The target is a ubiquinone-binding protein from Gammaproteobacteria.

Target sequence: MTEISKTTVVPYTSDEMYGLVSDIESYPIFLPWCTEAKILTQQEERLTASLSLALGKIRQSFTTQNTMQDGSRIDMELIEGPFKHLTGYWRFTQEDDQSCHIHLHMHFEFKNKIIKHTLGKAFYKVMDSLVESFVQRAQHIYGNR

Starting binder sequence: RRRRRFSRRFLRRFRRVLRIIRRLQRRSGTDVDEAERAVLDLLDEGDPADQFFFLFFLIAYFSDDFD

A model of the two together, with the target as the first chain:
């Protein structure tokens, strides 16, 4: 079982960062690996989203079920994708009027032990880069602060 | 922002990583440490977007089907 936890403080409000991360359909604009993002179903606070990745002709996708707590938290569970099990959440905690803490926590299992030993460190490293991508997106759309 | 195109050098290294991992799966003289090192080296060449894509692709390729 593998767990990833990332926390950073950003000069944007929790509402701003939540709005950015929850806007799943905008992901292809700033995540170059993401070629398509769709909301498949949505009812109240629960939605199902599909993200597609492409490298030339090679394509992969994964589907999550998310539970949205407006302005504060997004829970995610993998429904279809290349993991035996993947769950996690984003949390946004206001620090002061102009800043917040962003927390990303992921809990996952690979489908076999060879993958775990071969790709485990790489996955941890890449999740750190994911948080940075959203921080850079905030700088682009809200400006440097 | 346009969809990413990868250099010929990067695609060659990516294919090399796939071969190393396939050998590991077949138990043909590649150990886990060698495969892990090859993956990490490949990721260090790419920006965050490349890293994300290659990781998920490798997980899927390794997990579901090598046939």

Every structure and outcome here comes from a computer model of the interface, and none is measured.

## Candidate 1

Do R1M and F54L sacrifice binding strength?

Prediction: No, strength is roughly preserved. Binder R1 has no steady partner, whereas M1 reaches target P28 and I29. In helix 3, the smaller L54 only grazes target L55, where F54 rested. These shifts may cancel, and the starting design remains the running best.

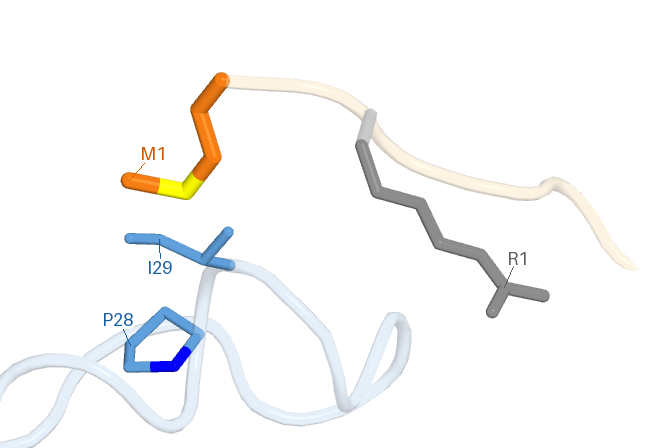
R1M near target P28 and I29, with the old binder overlaid on the new pose; old side chains are gray, new ones orange and target residues blue. In every panel, a dashed line is a polar contact in that particular model; some don't hold up in repeat predictions, and the text doesn't count them.

## Candidate 2

What do Q51E and F56M mean for target engagement?

Prediction: Probably little change. Binder E51 still touches target V126 but lacks the glutamine's hydrogen bond to S129. Binder M56 keeps target F83 and trades L53 and F123 for F62. Another large hydrophobic residue seems tolerable here, though neither change is kept.

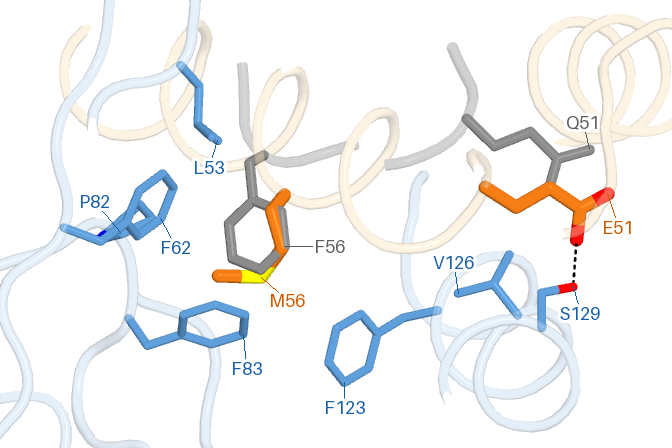
Q51E and F56M with target L53, F62, F83, F123, V126 and S129.

## Candidate 3

Do L58D and F62L improve or worsen binding?

Prediction: They worsen it, and the model cannot place the binder reliably. In the running best, L58 lies against target L119, while binder F62 covers target I114, I115 and T118. A charge facing leucine is a plausible cost, but so is losing the ring.

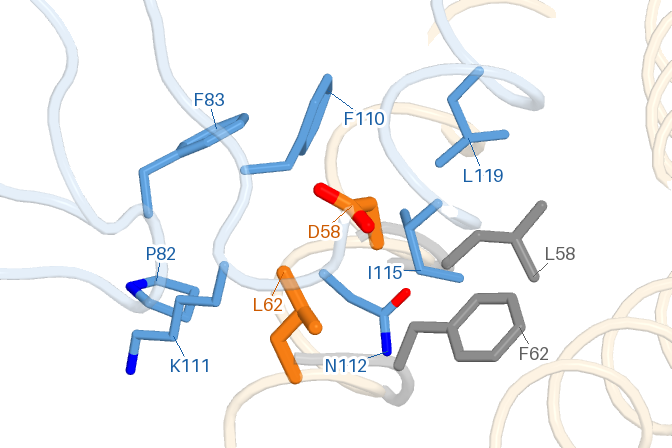
L58D and F62L with target F110, I115 and L119.

## Candidate 4

Is binding strength lost with F53H and F56N?

Prediction: Yes, strength is sacrificed, and the pose becomes uncertain. Binder F53 ordinarily meets target W33 and L53, and binder F56 meets target L53, F83 and F123. Making both more polar probably suits this oily surface poorly.

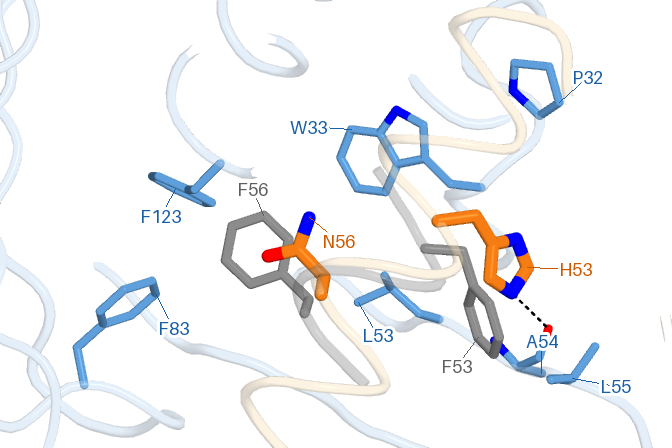
F53H and F56N with target W33, L53, F83 and F123.

## Candidate 5

What follows from D44E for target engagement?

Prediction: Probably no real change. Binder D44, in helix 2, forms a salt bridge with target K125, which the longer glutamate only brushes. Binder E36 gains a bridge to target K121, perhaps compensating. D44 stays.

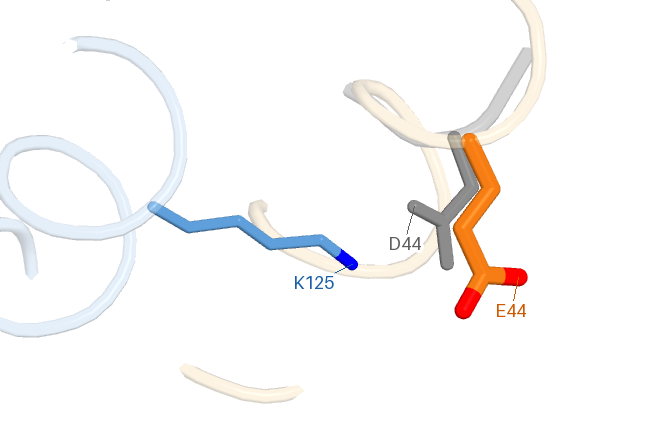
D44E beside target K125.

## Candidate 6

Does F6L help or hurt binding?

Prediction: Neither; it looks neutral. Both side chains reach target L55 from the binder's N-terminal loop, so this hydrophobic contact apparently needs no ring. The starting design is still the running best.

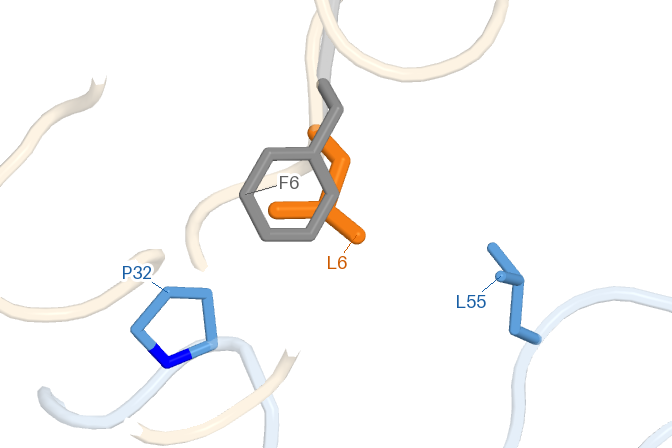
F6L near target P32 and L55, with the old binder overlaid on the new pose.

## Candidate 7

Do F53L and I59V sacrifice binding strength?

Prediction: No, strength improves. Binder L53 retains the phenylalanine's partners, target W33 and L53. Binder V59 keeps target F83, F110 and F123, exchanging L119 for P82. Smaller side chains that remain hydrophobic may let helix 3 settle better, although neither can be credited alone. Both enter the running best.

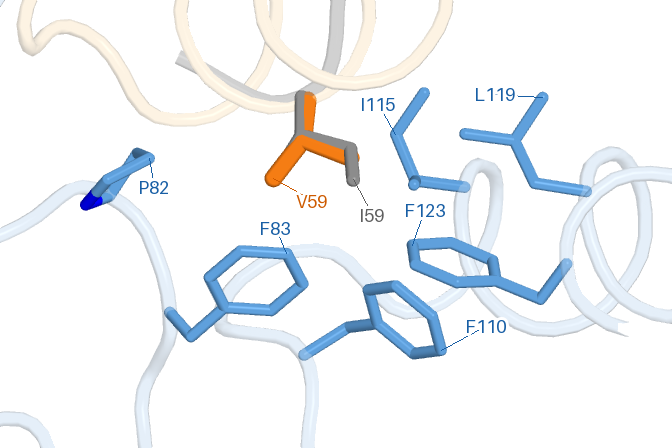
I59V among target P82, F83, F110, L119 and F123.

## Candidate 8

Predict the consequence of L11F and F56E for target engagement.

Prediction: Probably far weaker engagement, with no dependable pose. Binder L11, in helix 1, only skims target L55, whereas F56 now nestles among target L53, Q60, F62 and P82. Burying a carboxylate there is the likelier problem, though the added bulk at 11 may contribute.

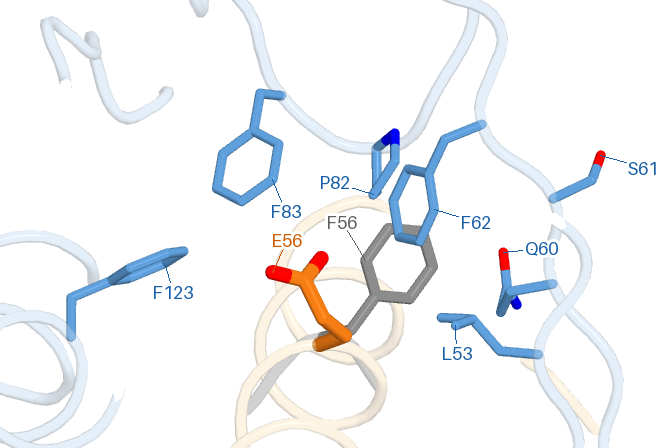
F56E with target L53, Q60, F62 and P82.

## Candidate 9

Does L58M improve or worsen binding?

Prediction: It worsens it. Methionine still touches target L119, but binder L43 and Q51 lose contact with target K125. Hydrophobicity alone seems insufficient, and leucine's branched shape may hold the helix in better position.

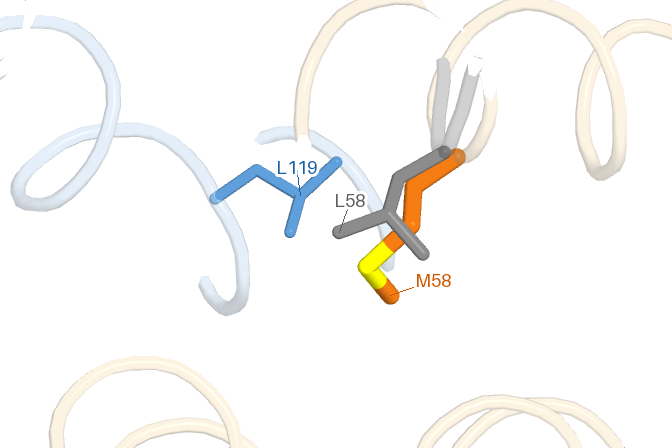
L58M against target L119.

## Candidate 10

Do Q25H and F62E cost binding strength?

Prediction: Yes, strength falls. Binder H25, in helix 1, gains a hydrogen bond to target N112. Binder E62 stays against target I115 but lacks the backbone bond that F62 makes to N112, and binder S63 loses its bond to target P82. A charge on this hydrophobic patch may outweigh the histidine's new contact.

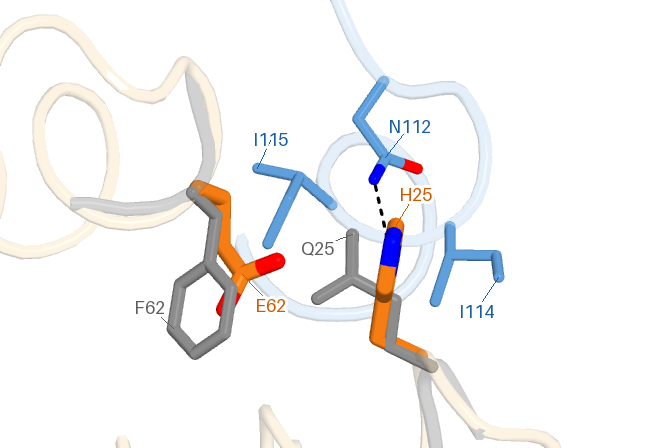
Q25H and F62E with target N112, I114 and I115.

## Candidate 11

How do F62N and S63F affect target engagement?

Prediction: They probably weaken it. Binder N62 gives up target N112 and I115 and finds no steady replacement. Binder F63 only grazes those residues and lacks the hydroxyl that bonds S63 to the backbone of target P82. Moving the ring along by one position appears to preserve neither role.

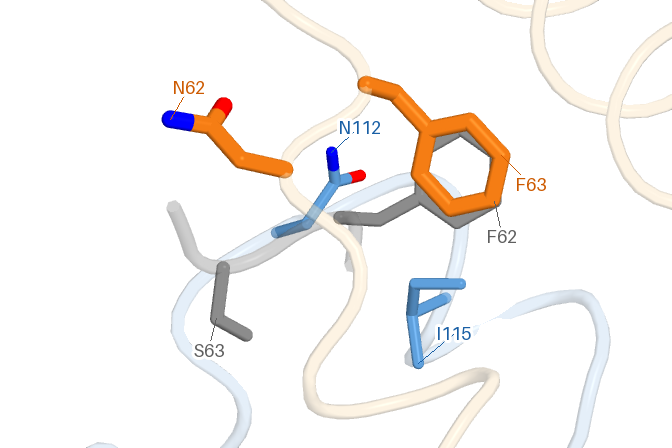
F62N and S63F near target N112 and I115, with the old binder overlaid on the new pose.

## Candidate 12

Do A35V and Q51R improve or worsen binding?

Prediction: Neither; the pair looks neutral. In helix 2, V35 presses on target T118, which alanine hardly reaches. Binder Q51 leans on target K125, while R51 contacts V126 and hydrogen-bonds to S129, bringing its positive charge near that lysine. The added contacts yield no clear gain, and the pair is not kept.

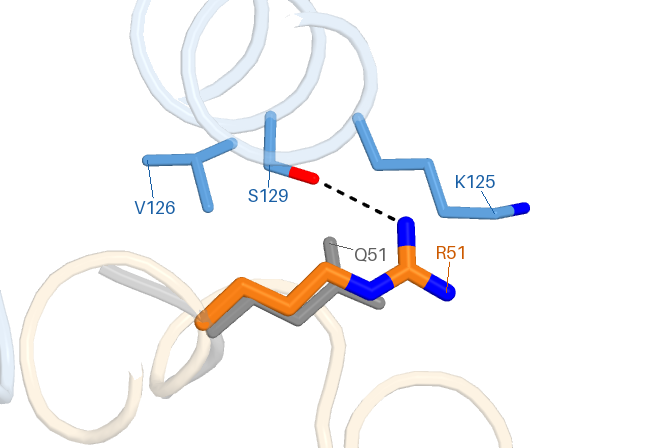
Q51R with target K125, V126 and S129.

## Candidate 13

Does Q51R alone sacrifice binding strength?

Prediction: No, strength improves. Arginine again reaches target V126 and S129, and its long chain and hydrogen bond apparently outweigh repulsion from K125. By comparison, A35V seems to have cancelled this benefit. Q51R joins the running best.

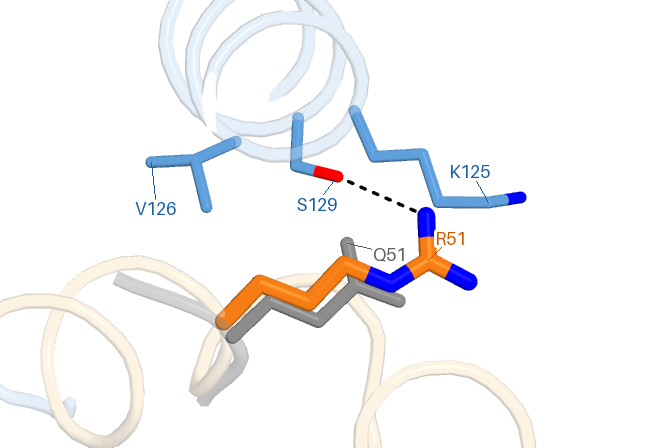
Q51R beside target K125, V126 and S129.

## Candidate 14

What is the consequence of I21L and D65L for target engagement?

Prediction: Probably stronger engagement. In helix 1, L21 touches target T118 less than isoleucine does, and L65 loses the aspartate's faint contacts with target Q60 and P82. These local contacts do not explain the gain. It may be indirect, since binder L53 now reaches target L55 and binder V59 reaches target L119. Both changes are carried forward.

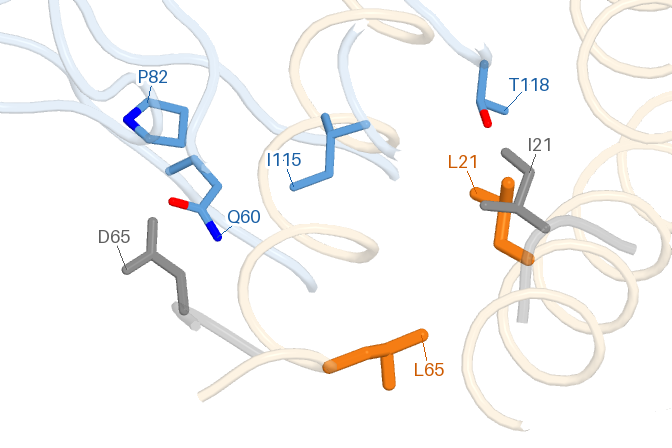
I21L and D65L with target Q60, P82 and T118.

## Candidate 15

Do L55G and F57Q help or hurt binding?

Prediction: They improve it. Binder L55 lies against target L119, A122, F123 and V126, and glycine gives up most of that contact. Binder Q57 covers less of the target strand than phenylalanine, but keeps target L55 and I58 and hydrogen-bonds to the I58 backbone. The new bond, a closer fit from removing bulk, or both could be responsible. The pair enters the running best.

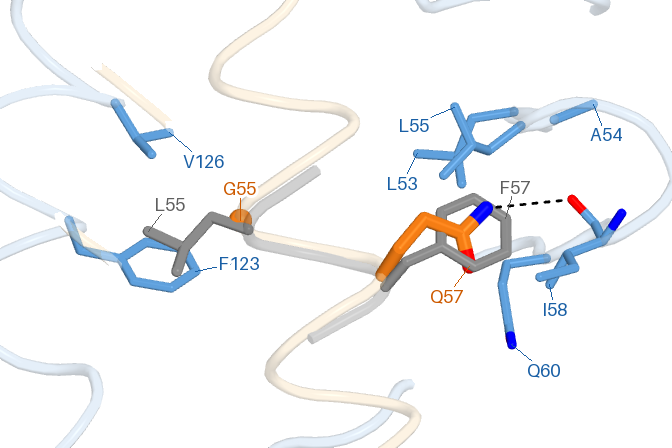
L55G and F57Q with target L55, I58, F123 and V126.

## Candidate 16

Do R51V and L53I sacrifice binding strength?

Prediction: Yes, and the loss is large. Binder V51 keeps target V126 and S129 but falls short of K125. Binder I53 keeps target W33 and L53 but loses A54 and L55, and binder P48 loses its backbone bond to target S129. Both new residues branch close to the backbone, which may reduce reach and unsettle helix 3.

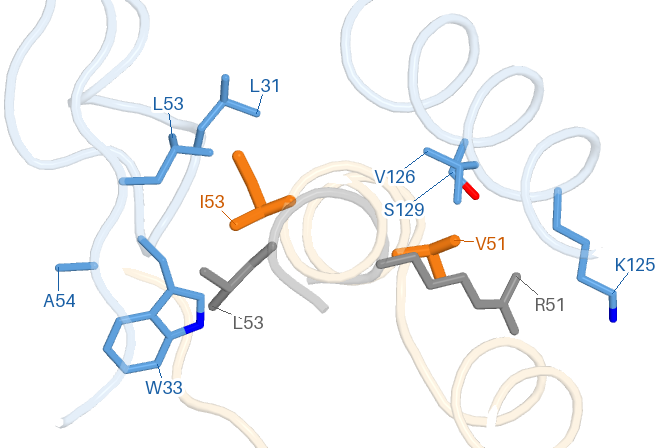
R51V and L53I with target W33, L53, A54, K125, V126 and S129.

## Candidate 17

Predict the effect of F6M and E36Y on target engagement.

Prediction: Probably far weaker engagement, and the binder's placement is unclear. In the running best, F6 touches target L55, and E36 in helix 2 rests on target T118. Since position 6 earlier tolerated leucine, the bulky tyrosine is the stronger suspect.

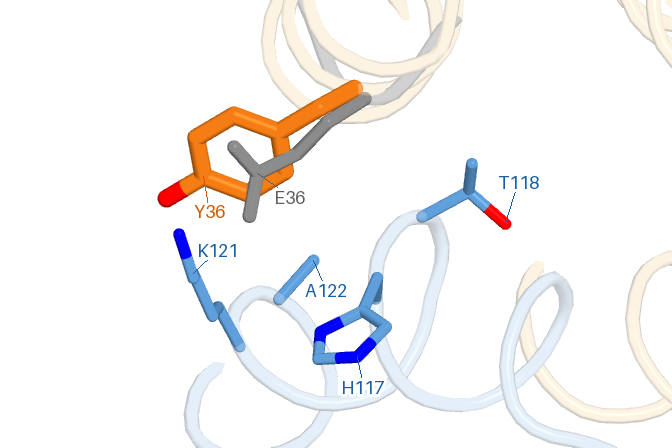
E36Y near target H117, T118, K121 and A122.

## Candidate 18

Does E36W improve or worsen binding?

Prediction: It worsens it greatly, again without a reliable pose. This time position 36 changes alone. A large ring may not fit against the target helix at T118, and it also removes a negative charge near target K121. E36 stays.

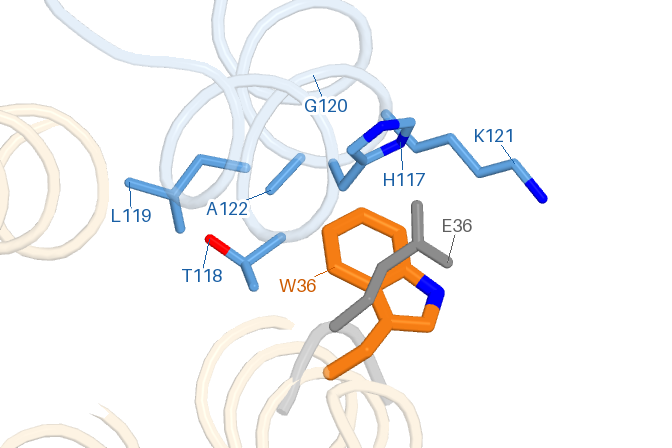
E36W near target T118, K121 and A122.

## Candidate 19

Do G55A and F62Y sacrifice binding strength?

Prediction: Yes, strength drops. Binder A55 makes firmer contact with target F123 than glycine does, and Y62 retains the phenylalanine's partners, target I114, I115, T118 and L119. Binder L24 loses target T118, and binder S63 loses target K111. Either the methyl or the hydroxyl might crowd a close fit, and neither is kept.

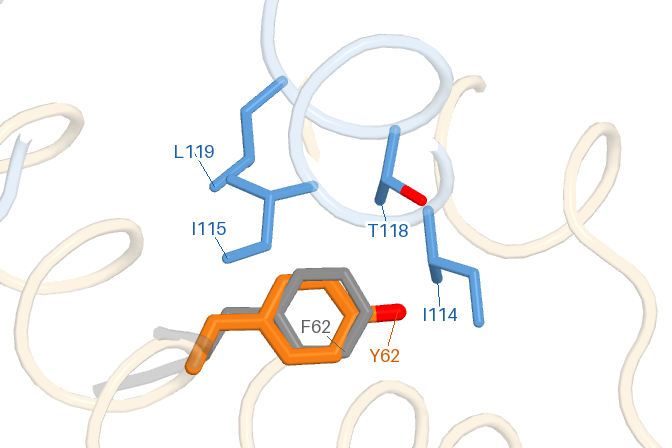
F62Y with target I114, I115, T118 and L119.

## What the predictions favor

The best design overall is candidate 15, carrying I21L, Q51R, F53L, L55G, F57Q, I59V and D65L. It has a confidently modelled interface and is predicted to bind far better than the start.

Final binder sequence: RRRRRFSRRFLRRFRRVLRILRRLQRRSGTDVDEAERAVLDLLDEGDPADRFLFGFQLVAYFSDLFD

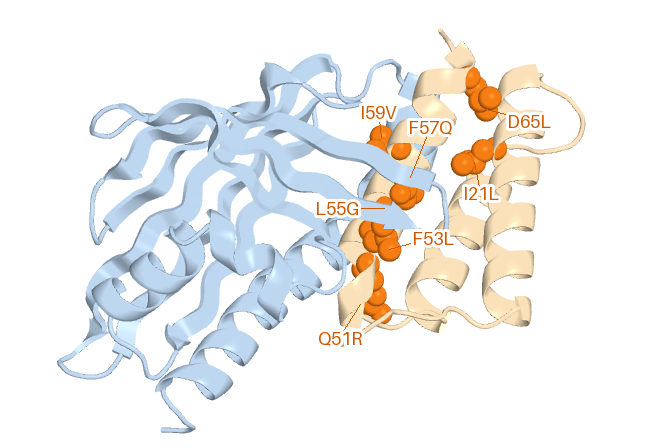
The final complex, with the target pale blue, the binder pale orange and side chains that differ from the start shown as orange spheres.

The predictions favor a binder whose helix 3 carries a mostly hydrophobic interface. That means leucine at 53 against target W33 and L53, a large nonpolar residue at 56 near target L53 and F62, and leucine at 58 on target L119. Valine at 59 fits among target F83, F110 and F123, and phenylalanine at 62 covers target I114 and I115. More bulk is not always favored, as glycine at 55 shows in combination with glutamine at 57.

Polar residues suit specific partners: binder R51 reaches target S129, binder Q57 and S63 bond to the backbones of target I58 and P82, and binder D44 pairs with target K125. The clearest things to avoid are a large aromatic residue at binder position 36 and methionine at 58. The predictions also disfavor polar or charged residues at 56, 58 and 62, and the combination of V51 with I53, although all of that evidence comes from paired changes.